# Varying a nanobody against a methionine ABC transporter ATP-binding protein

The surface this nanobody covers is helical, with alanine, leucine and isoleucine side chains lying among charged arginines and aspartates. It belongs to the target, a methionine ABC transporter ATP-binding protein, of which this sequence may be one domain.

Target: MILPAERELRTVLARFAQARIDHDVCPTGSTSRILEDATYTLCVLTGARTAEQALRTADTLLEQYAGRVTVSVEDETLAA

Starting nanobody: QVQLVETGGGLVQPGGSLRLSCTASGYTFDPYFSNWVRQAPGKGLEWLSGILTAIGFTYYVDSVKGRFTISRDNAKNTLYLQMNSLQPDDTAVYFCARSSYPTANVGGMDYWGQGTQVTVSS

Folding the sequences together gives this model.
Amino acid sequence: MILPAERELRTVLARFAQARIDHDVCPTGSTSRILEDATYTLCVLTGARTAEQALRTADTLLEQYAGRVTVSVEDETLAA
Amino acid sequence: QVQLVETGGGLVQPGGSLRLSCTASGYTFDPYFSNWVRQAPGKGLEWLSGILTAIGFTYYVDSVKGRFTISRDNAKNTLYLQMNSLQPDDTAVYFCARSSYPTANVGGMDYWGQGTQVTVSS
């Protein structure tokens, strides 16, 4: 799992929110598929199993970016 | 406890403008989405606009896009709705509401204000 860059997380969040709003306003097969795809992308990016978990993880990450706390994934995957 | 208080409503002539405010108080963990919803006389609730507070992205129903602008002042914990080019059909009680995730479904709103009346009439 790759930790997301701040810009990427913000982009994926914005896309998810738009897809959810669009589907809520106009539920069609097309808006449903777009929402499913955006939800999947958000979950993969955050390592979460559900959109609710993904949003909580995203909020934690955004707080860390604001505080300049770096969650480094140095060569730990290679060492582990 | 969370309280939401709307202000700024009133009587305005067609074509006029109003700015609504919604001030929040109390403990609120991680509000993701702040919303404006209205209810015209004899009608159901209509979601109008929302803002994803963490990133500041805004969303609108098509009928108000270009005329209404949602914004937030995090330092004052206040949500705004700037309403321009108002028409008689905009007459309604306007509510601010919060949800824990992005949604245009009013059933997903966790906290509601008491509402402020906007009347657009000659």
């Amino acid at each position: 799992m790759i930790l997301p860059a701040e810009r990427e997380l913000r982009t994926v969040l914005a896309r998810f929110a738009q897809a959810r709003i669009d589907h809520d306003v106009c539920p069609t097969g097309s808006t449903s598929r777009i929402l499913e795809d955006a939800t999947y992308t958000l979950c993969v990016l955050t390592g979460a199993r559900t959109a609710e978990q993904a949003l909580r993880t995203a909020d934690t990450l955004l707080e860390q970016y604001a505080g300049r706390v770096t969650v480094s994934v140095e060569d730990e995957t290679l060492a582990a | 406890q969370v309280q939401l208080v709307e202000t700024g409503g009133g009587l305005v002539q067609p074509g006029g403008s109003l700015r609504l405010s919604c001030t929040a108080s109390g403990y609120t963990f991680d509000p993701y989405f702040s919303n404006w919803v209205r209810q015209a006389p004899g009608k159901g609730l209509e979601w109008l606009s929302g803002i994803l507070t963490a990133i500041g992205f805004t969303y609108y129903v098509d009928s108000v896009k270009g005329r209404f602008t949602i914004s937030r002042d995090n330092a004052k914990n206040t949500l705004y709705l700037q309403m321009n080019s108002l028409q008689p059909d905009d007459t309604a009680v306007y509510f601010c509401a919060r949800s824990s995730y992005p949604t245009a479904n009013v059933g997903g709103m966790d906290y509601w204000g008491q509402g402020t009346q906007v009347t657009v009439s000659s």

Every structure and binding outcome here is computed, not measured. Residues are numbered sequentially along each chain, not by an antibody scheme.

At the start, the binder's CDR1 loop lies near target L55 and D59, CDR2 follows the helix from target R10 to I21, and CDR3 reaches target R20 and D24. Each variant is made from the running best, initially the starting nanobody, and compared with it.

## Y101D and P102D

Q: Would the Y101D, P102D variant hurt the binder's grip on the target?

A: Yes, it is predicted to weaken binding greatly. In CDR3, Y101 rests against target R20, while P102 covers target F16 and A17 and hydrogen-bonds to R20 through its backbone. The variant cannot be placed reliably. Aspartates may be too costly to bury here, even beside an arginine.

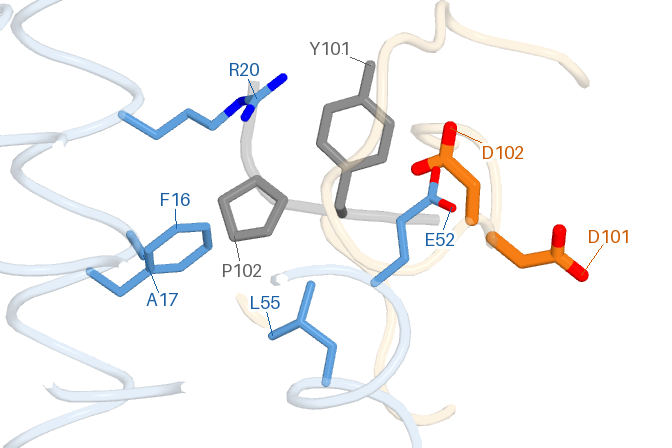
P102D and Y101D, laid onto the earlier pose, with old side chains gray, new ones orange, and target F16, A17, R20, E52 and L55 blue. In every panel, a dashed line is a polar contact in that particular model; the text follows the consensus of the predictions, so the two can differ.

## D30S and Y59V

Q: Would D30S with Y59V make the binder better?

A: Probably, yes, and this becomes the running best. In CDR1, S30 removes a negative charge near target D59 and E63. In CDR2, V59 keeps target I21 but gives up tyrosine's contacts with A17, Q18 and the A14 backbone. Relief of repulsion may outweigh those losses, though neither change is tested alone.

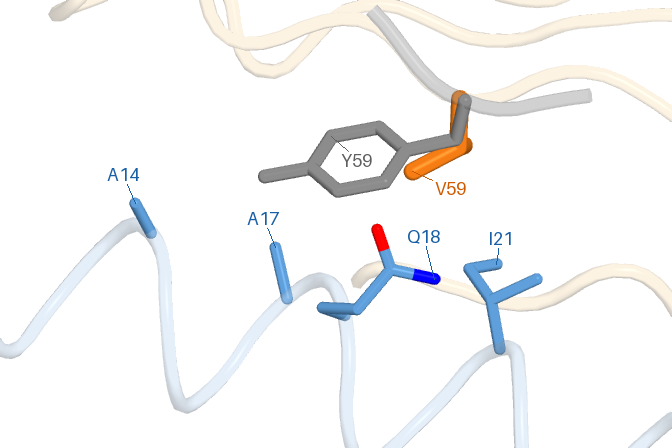
Y59V beside target A14, A17, Q18 and I21.

## F29S and V59Y

Q: Does the F29S, V59Y variant enhance binding?

A: Yes, predicted binding improves, and both changes carry forward. The restored tyrosine lies against target Q18 and I21 and hydrogen-bonds to D22, which valine's side chain cannot do. In CDR1, S29 grazes target D59, where F29 had no lasting contact. Either change could be responsible.

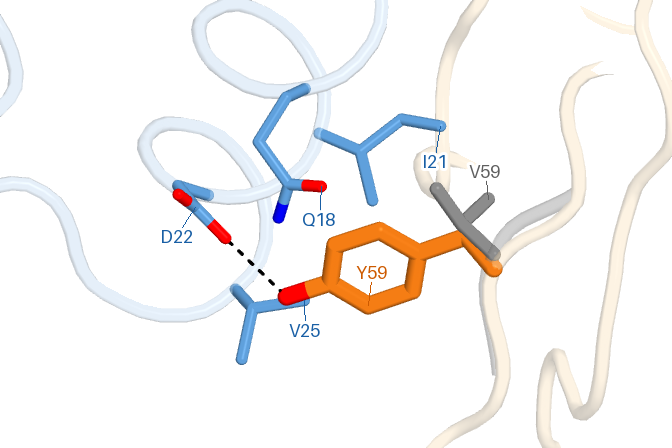
V59Y with target Q18, I21, D22 and V25.

## F57I

Q: Relative to the running best, is F57I a tighter or a looser binder?

A: Looser, by prediction. The CDR2 ring of F57 spreads over target A14, A17 and Q18, whereas isoleucine only skims A14. Binder Y59 also loses its hydrogen bond to target D22. The smaller, branched side chain seems to cover this helix less well.

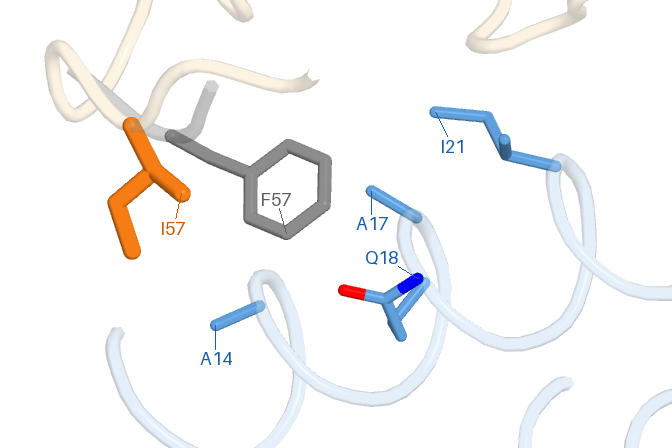
F57I beside target A14, A17, Q18 and I21.

## S100T

Q: Is it true, as my colleague thinks, that S100T binds more poorly than the running best?

A: No, computed binding is comparable, and the running best stays. S100 in CDR3 only brushes target E52 and L55, and threonine makes no consistent contact, so there is probably little to lose.

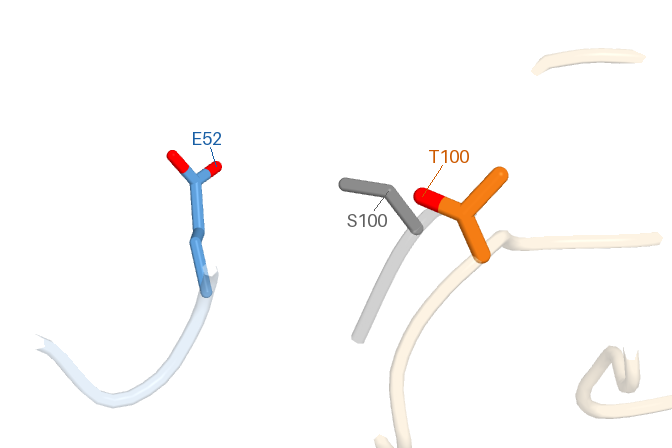
S100T with target E52.

## I55R, Y59N and Y101A

Q: Would I55R, Y59N and Y101A together hurt the binder's grip?

A: Yes, predicted binding is far weaker. Beforehand, binder I55 sits against target R10, L13 and A14, binder Y59 against target Q18 and I21, and binder Y101 against target R20. No dependable pose emerges afterwards. Placing a positive charge near R10 and removing two aromatic rings are both plausible causes.

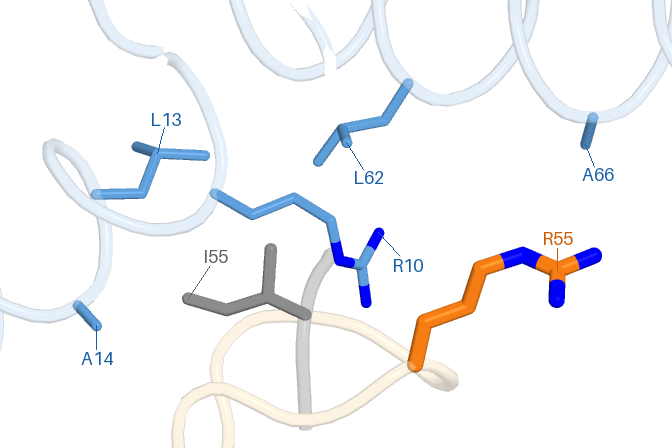
I55R among target R10, L13, A14, L62 and A66.

## I55M

Q: Would I55M make the binder better?

A: Probably not; it looks far worse. Methionine keeps target L13 and reaches L62 but leaves R10 and A14, while binder F57 comes off target A17 and Q18. Both side chains are hydrophobic, which suggests that isoleucine's shape matters at this CDR2 position.

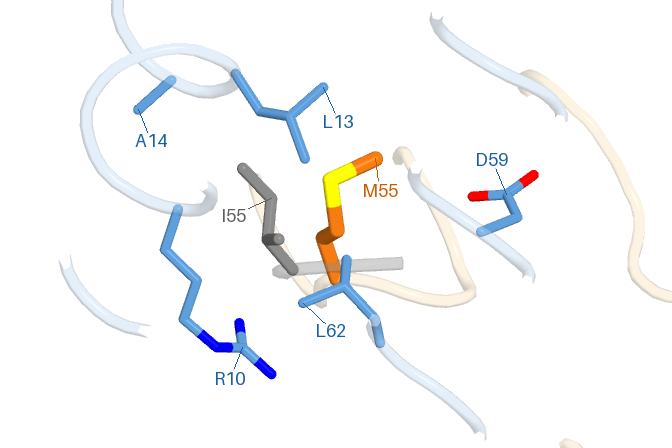
I55M among target R10, L13, A14, D59 and L62.

## Y101L, P102E and T103E

Q: Does the Y101L, P102E, T103E variant enhance binding?

A: No, it sharply reduces predicted binding. In the running best, this CDR3 stretch touches target F16, A17, R20 and I21, and T103 hydrogen-bonds to target D24. The variant's placement is uncertain. One glutamate would face nonpolar surface and the other a like charge, which may explain the drop, but no single change can be blamed.

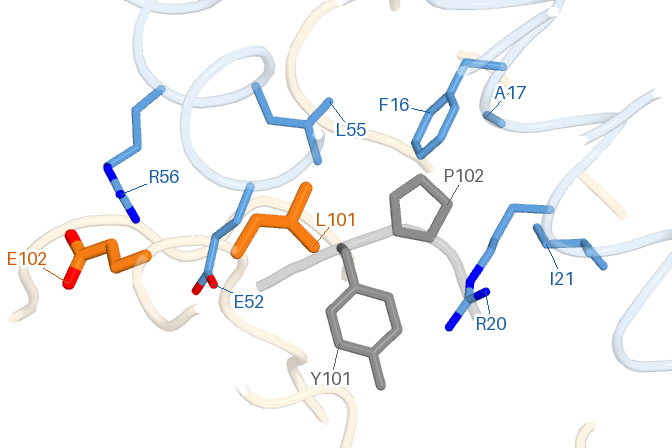
P102E and Y101L, laid onto the earlier pose, near target F16, A17, R20, I21 and L55.

## A54G and G108Y

Q: Is the A54G, G108Y variant tighter or looser than the running best?

A: Much looser in the model. A54 in CDR2 and its glycine replacement both touch target R10 and L62 only lightly, and Y108 in CDR3 adds a glancing contact with target R20. Elsewhere, binder I55 loses target A14, and binder F57 loses target A17 and Q18. Glycine may loosen CDR2, though the tyrosine could also contribute.

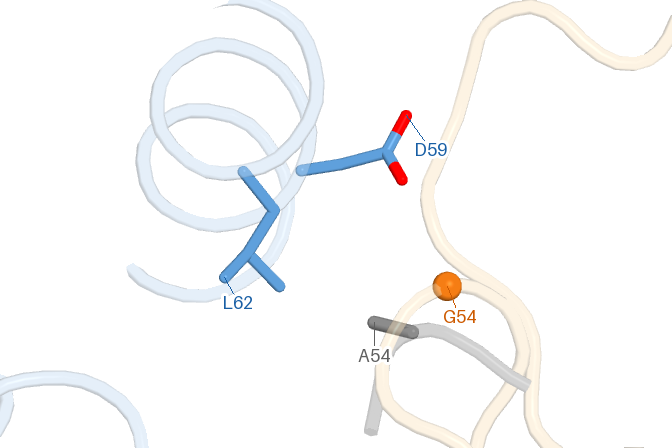
A54G near target D59 and L62.

## F57M and S100K

Q: My colleague expects F57M with S100K to bind more poorly. Is that so?

A: Yes, the prediction agrees. Methionine just grazes target A14, giving up the ring's coverage of A17 and Q18. K100 forms no stable contact, although the serine it replaces lies near target E52. The losses resemble those of F57I, which hints at the missing ring.

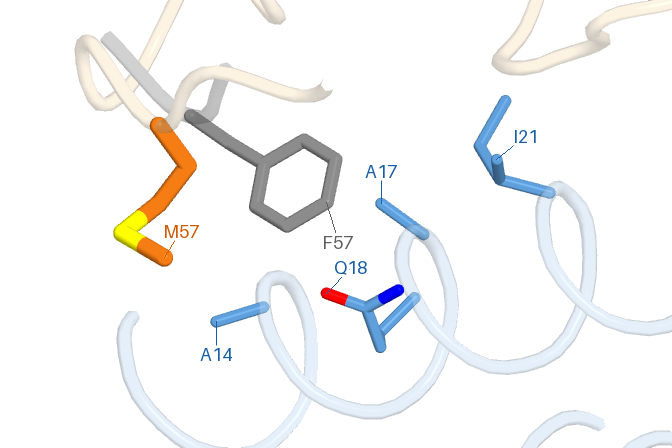
F57M beside target A14, A17, Q18 and I21.

## P31T, I55L and T103A

Q: Would P31T, I55L and T103A hurt the binder's grip?

A: Yes, a large loss is predicted. In CDR1, T31 keeps target D59 but drops L55 and R56. Leucine at binder position 55 keeps target R10 but drops L13 and A14. A103 lacks the hydroxyl for a hydrogen bond to target D24. Every loop gives something up, so the damage may be shared.

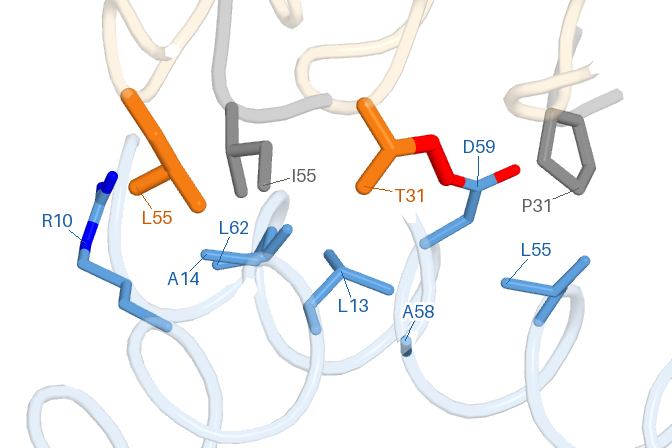
I55L and P31T near target R10, L13, A14, L55 and D59.

## Y101L

Q: Would Y101L alone make the binder better?

A: Probably, yes, and it joins the running best. Tyrosine leans on target R20, while leucine settles among target F16, R20, A51, E52 and L55. The compact side chain appears to fit between the helices better than the long ring. This also points to the glutamates as the trouble in the earlier Y101L, P102E, T103E variant.

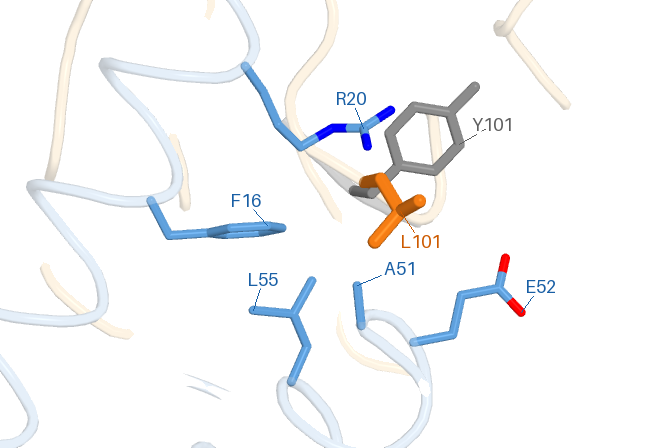
Y101L with target F16, R20, A51, E52 and L55.

## F57E and L101I

Q: Does the F57E, L101I variant enhance binding?

A: No, modelled binding falls. I101 retains target R20 and L55 but loses F16, A51 and E52, while E57 retains target A14 but loses A17 and Q18. Isoleucine branches closer to the backbone than leucine and may fill the site less well, although the two changes cannot be separated here.

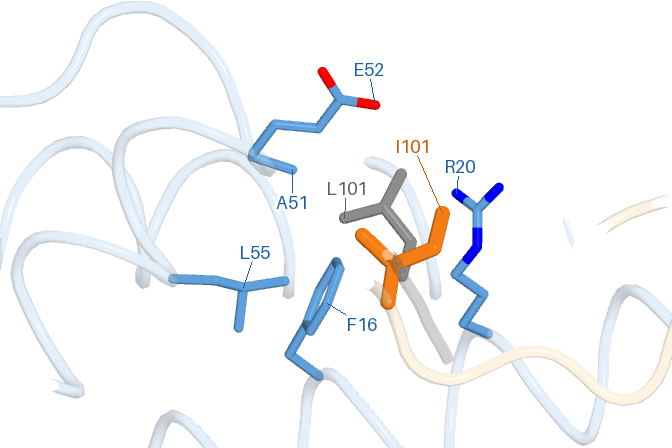
L101I with target F16, R20, A51, E52 and L55.

## T103N and N105F

Q: Is the T103N, N105F variant a tighter or a looser binder?

A: Far looser, as computed. In CDR3, T103 and N105 both hydrogen-bond to target D24. After the changes, N103 bonds to target R20 instead, and F105 merely lies against D24. A carboxylate that trades its polar partners for a nonpolar ring is likely to carry a penalty.

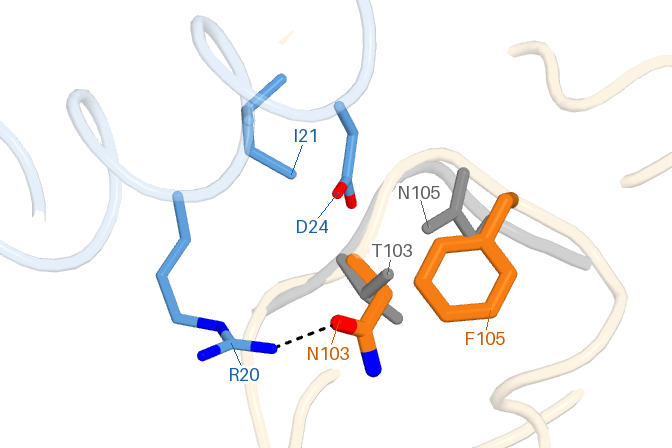
T103N and N105F with target R20, I21 and D24.

## S34M, L52F and A54L

Q: Does the S34M, L52F, A54L variant bind more poorly, as my colleague suspects?

A: No, it is predicted to bind more strongly, and all three changes are kept. In CDR2, faint contacts become close ones: F52 meets target L13, A17 and L55, and L54 meets target L55, D59 and L62. Binder Y32 gains a hydrogen bond to target D59, while binder P31 and F57 lose some contact. Binder position 34 has no steady partner before or after. Fuller hydrophobic packing is a plausible reason, but no change is isolated.

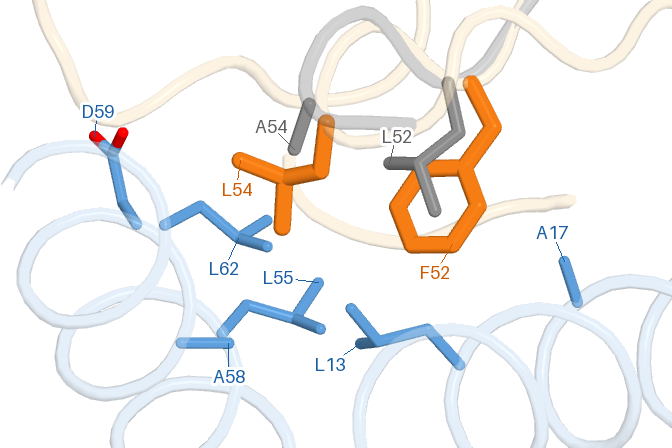
A54L and L52F with target L13, A17, L55, A58, D59 and L62.

## T28I and F33Q

Q: Would T28I with F33Q hurt the binder's grip?

A: Yes, binding is expected to weaken. Both lie in CDR1, where position 28 stays off the target. F33 rests on target I21, which glutamine hardly reaches, and binder Y32 loses its packing against target L55 and R56 and its hydrogen bond to D59.

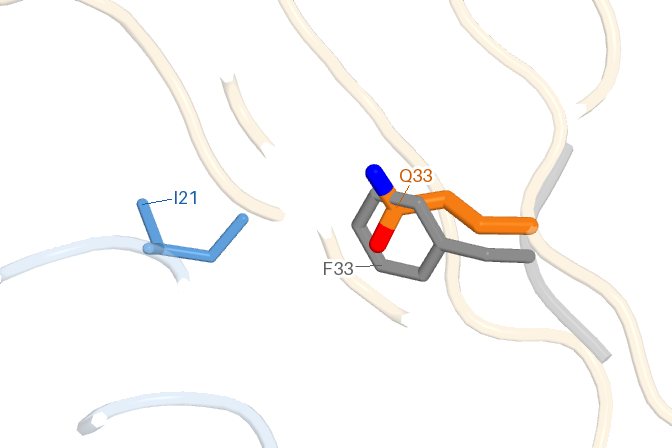
F33Q beside target I21, in the variant with T28I.

## F33Q and F57E

Q: Would F33Q with F57E make the binder better?

A: Probably not; it looks unchanged, and the running best stays. Q33 and E57 only skim target I21 and A14, respectively, where the rings made close contact. Binder Y32 loses its hydrogen bond to target D59, and binder L101 leaves target F16. The contacts do not explain why predicted binding holds.

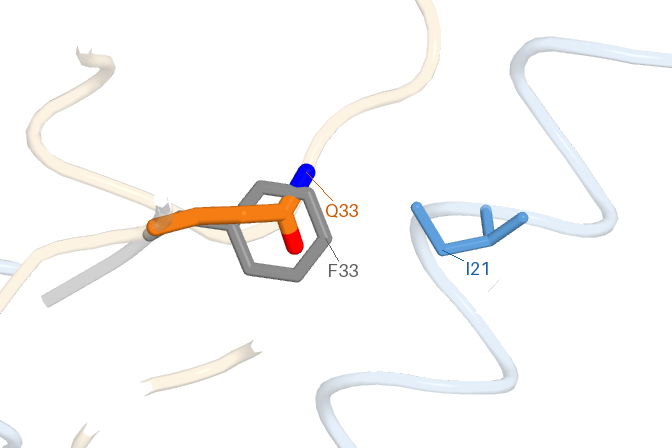
F33Q beside target I21, in the variant with F57E.

## F33Q

Q: Does F33Q by itself enhance binding?

A: No, it greatly reduces predicted binding. Close contact with target I21 gives way to faint touches on A17, R20, I21 and D24, and binder Y32 pulls away from target R56 and D59. The ring may help position CDR1, but its value seems to depend on context: the same change costs less alongside T28I and shows no net cost alongside F57E.

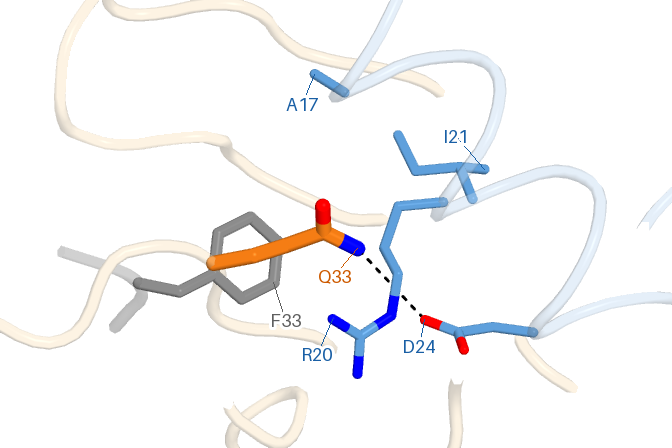
F33Q with target A17, R20, I21 and D24.

## V106P

Q: Relative to the running best, is V106P tighter or looser?

A: Neither; predicted affinity is about the same, and the change is not kept. Neither side chain engages the target steadily, and CDR3 apparently tolerates proline's restricted backbone here.

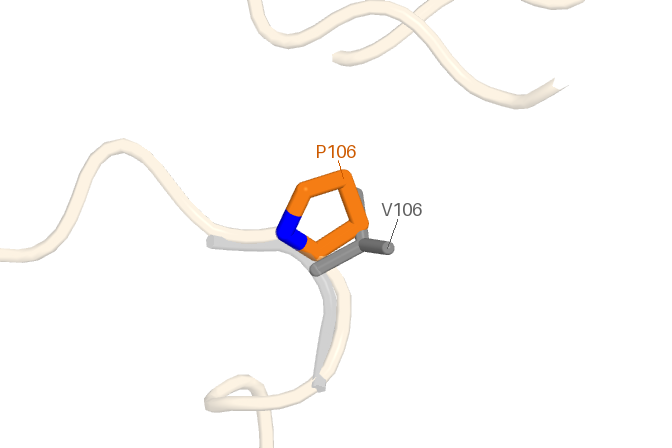
V106P, with no target residue close enough to be drawn.

## The final design

The overall best is the S34M, L52F, A54L variant, which also inherits F29S, D30S and Y101L. Its interface is modelled with confidence, and it is predicted to bind far better than the start.

Final nanobody: QVQLVETGGGLVQPGGSLRLSCTASGYTSSPYFMNWVRQAPGKGLEWLSGIFTLIGFTYYVDSVKGRFTISRDNAKNTLYLQMNSLQPDDTAVYFCARSSLPTANVGGMDYWGQGTQVTVSS

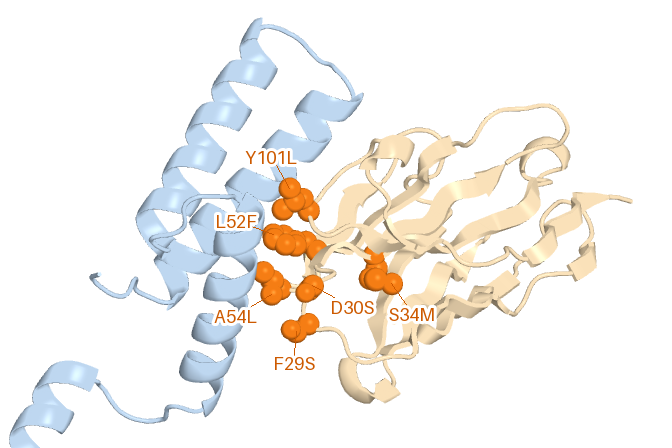
The whole final complex, with the target pale blue, the binder pale orange, and side chains that differ from the start as orange spheres.

## What this target wants from a binder

The predictions favor hydrophobic side chains of the right shape against the target's helices. Leucine at binder position 101 fits beside target F16 and L55 better than tyrosine, and isoleucine at binder position 55 suits target L13 and A14 far better than methionine. Binder F52 and L54, introduced together with M34, extend this coverage. Binder P102 covers target F16 and A17, while the binder's aromatic F33, W47 and Y59 gather around target I21. Phenylalanine is the safer choice at binder positions 33 and 57, although one paired replacement is tolerated.

At the acidic edges, the predictions favor neutral hydrogen-bond donors: binder Y32 for target D59, and binder T103 and the A104 backbone for target D24, with the binder's polar N105 alongside. They lean against acidic residues at binder positions 30 and 101 to 103, arginine at 55, glycine at 54 and phenylalanine at 105, though each of those warnings comes from variants with several changes.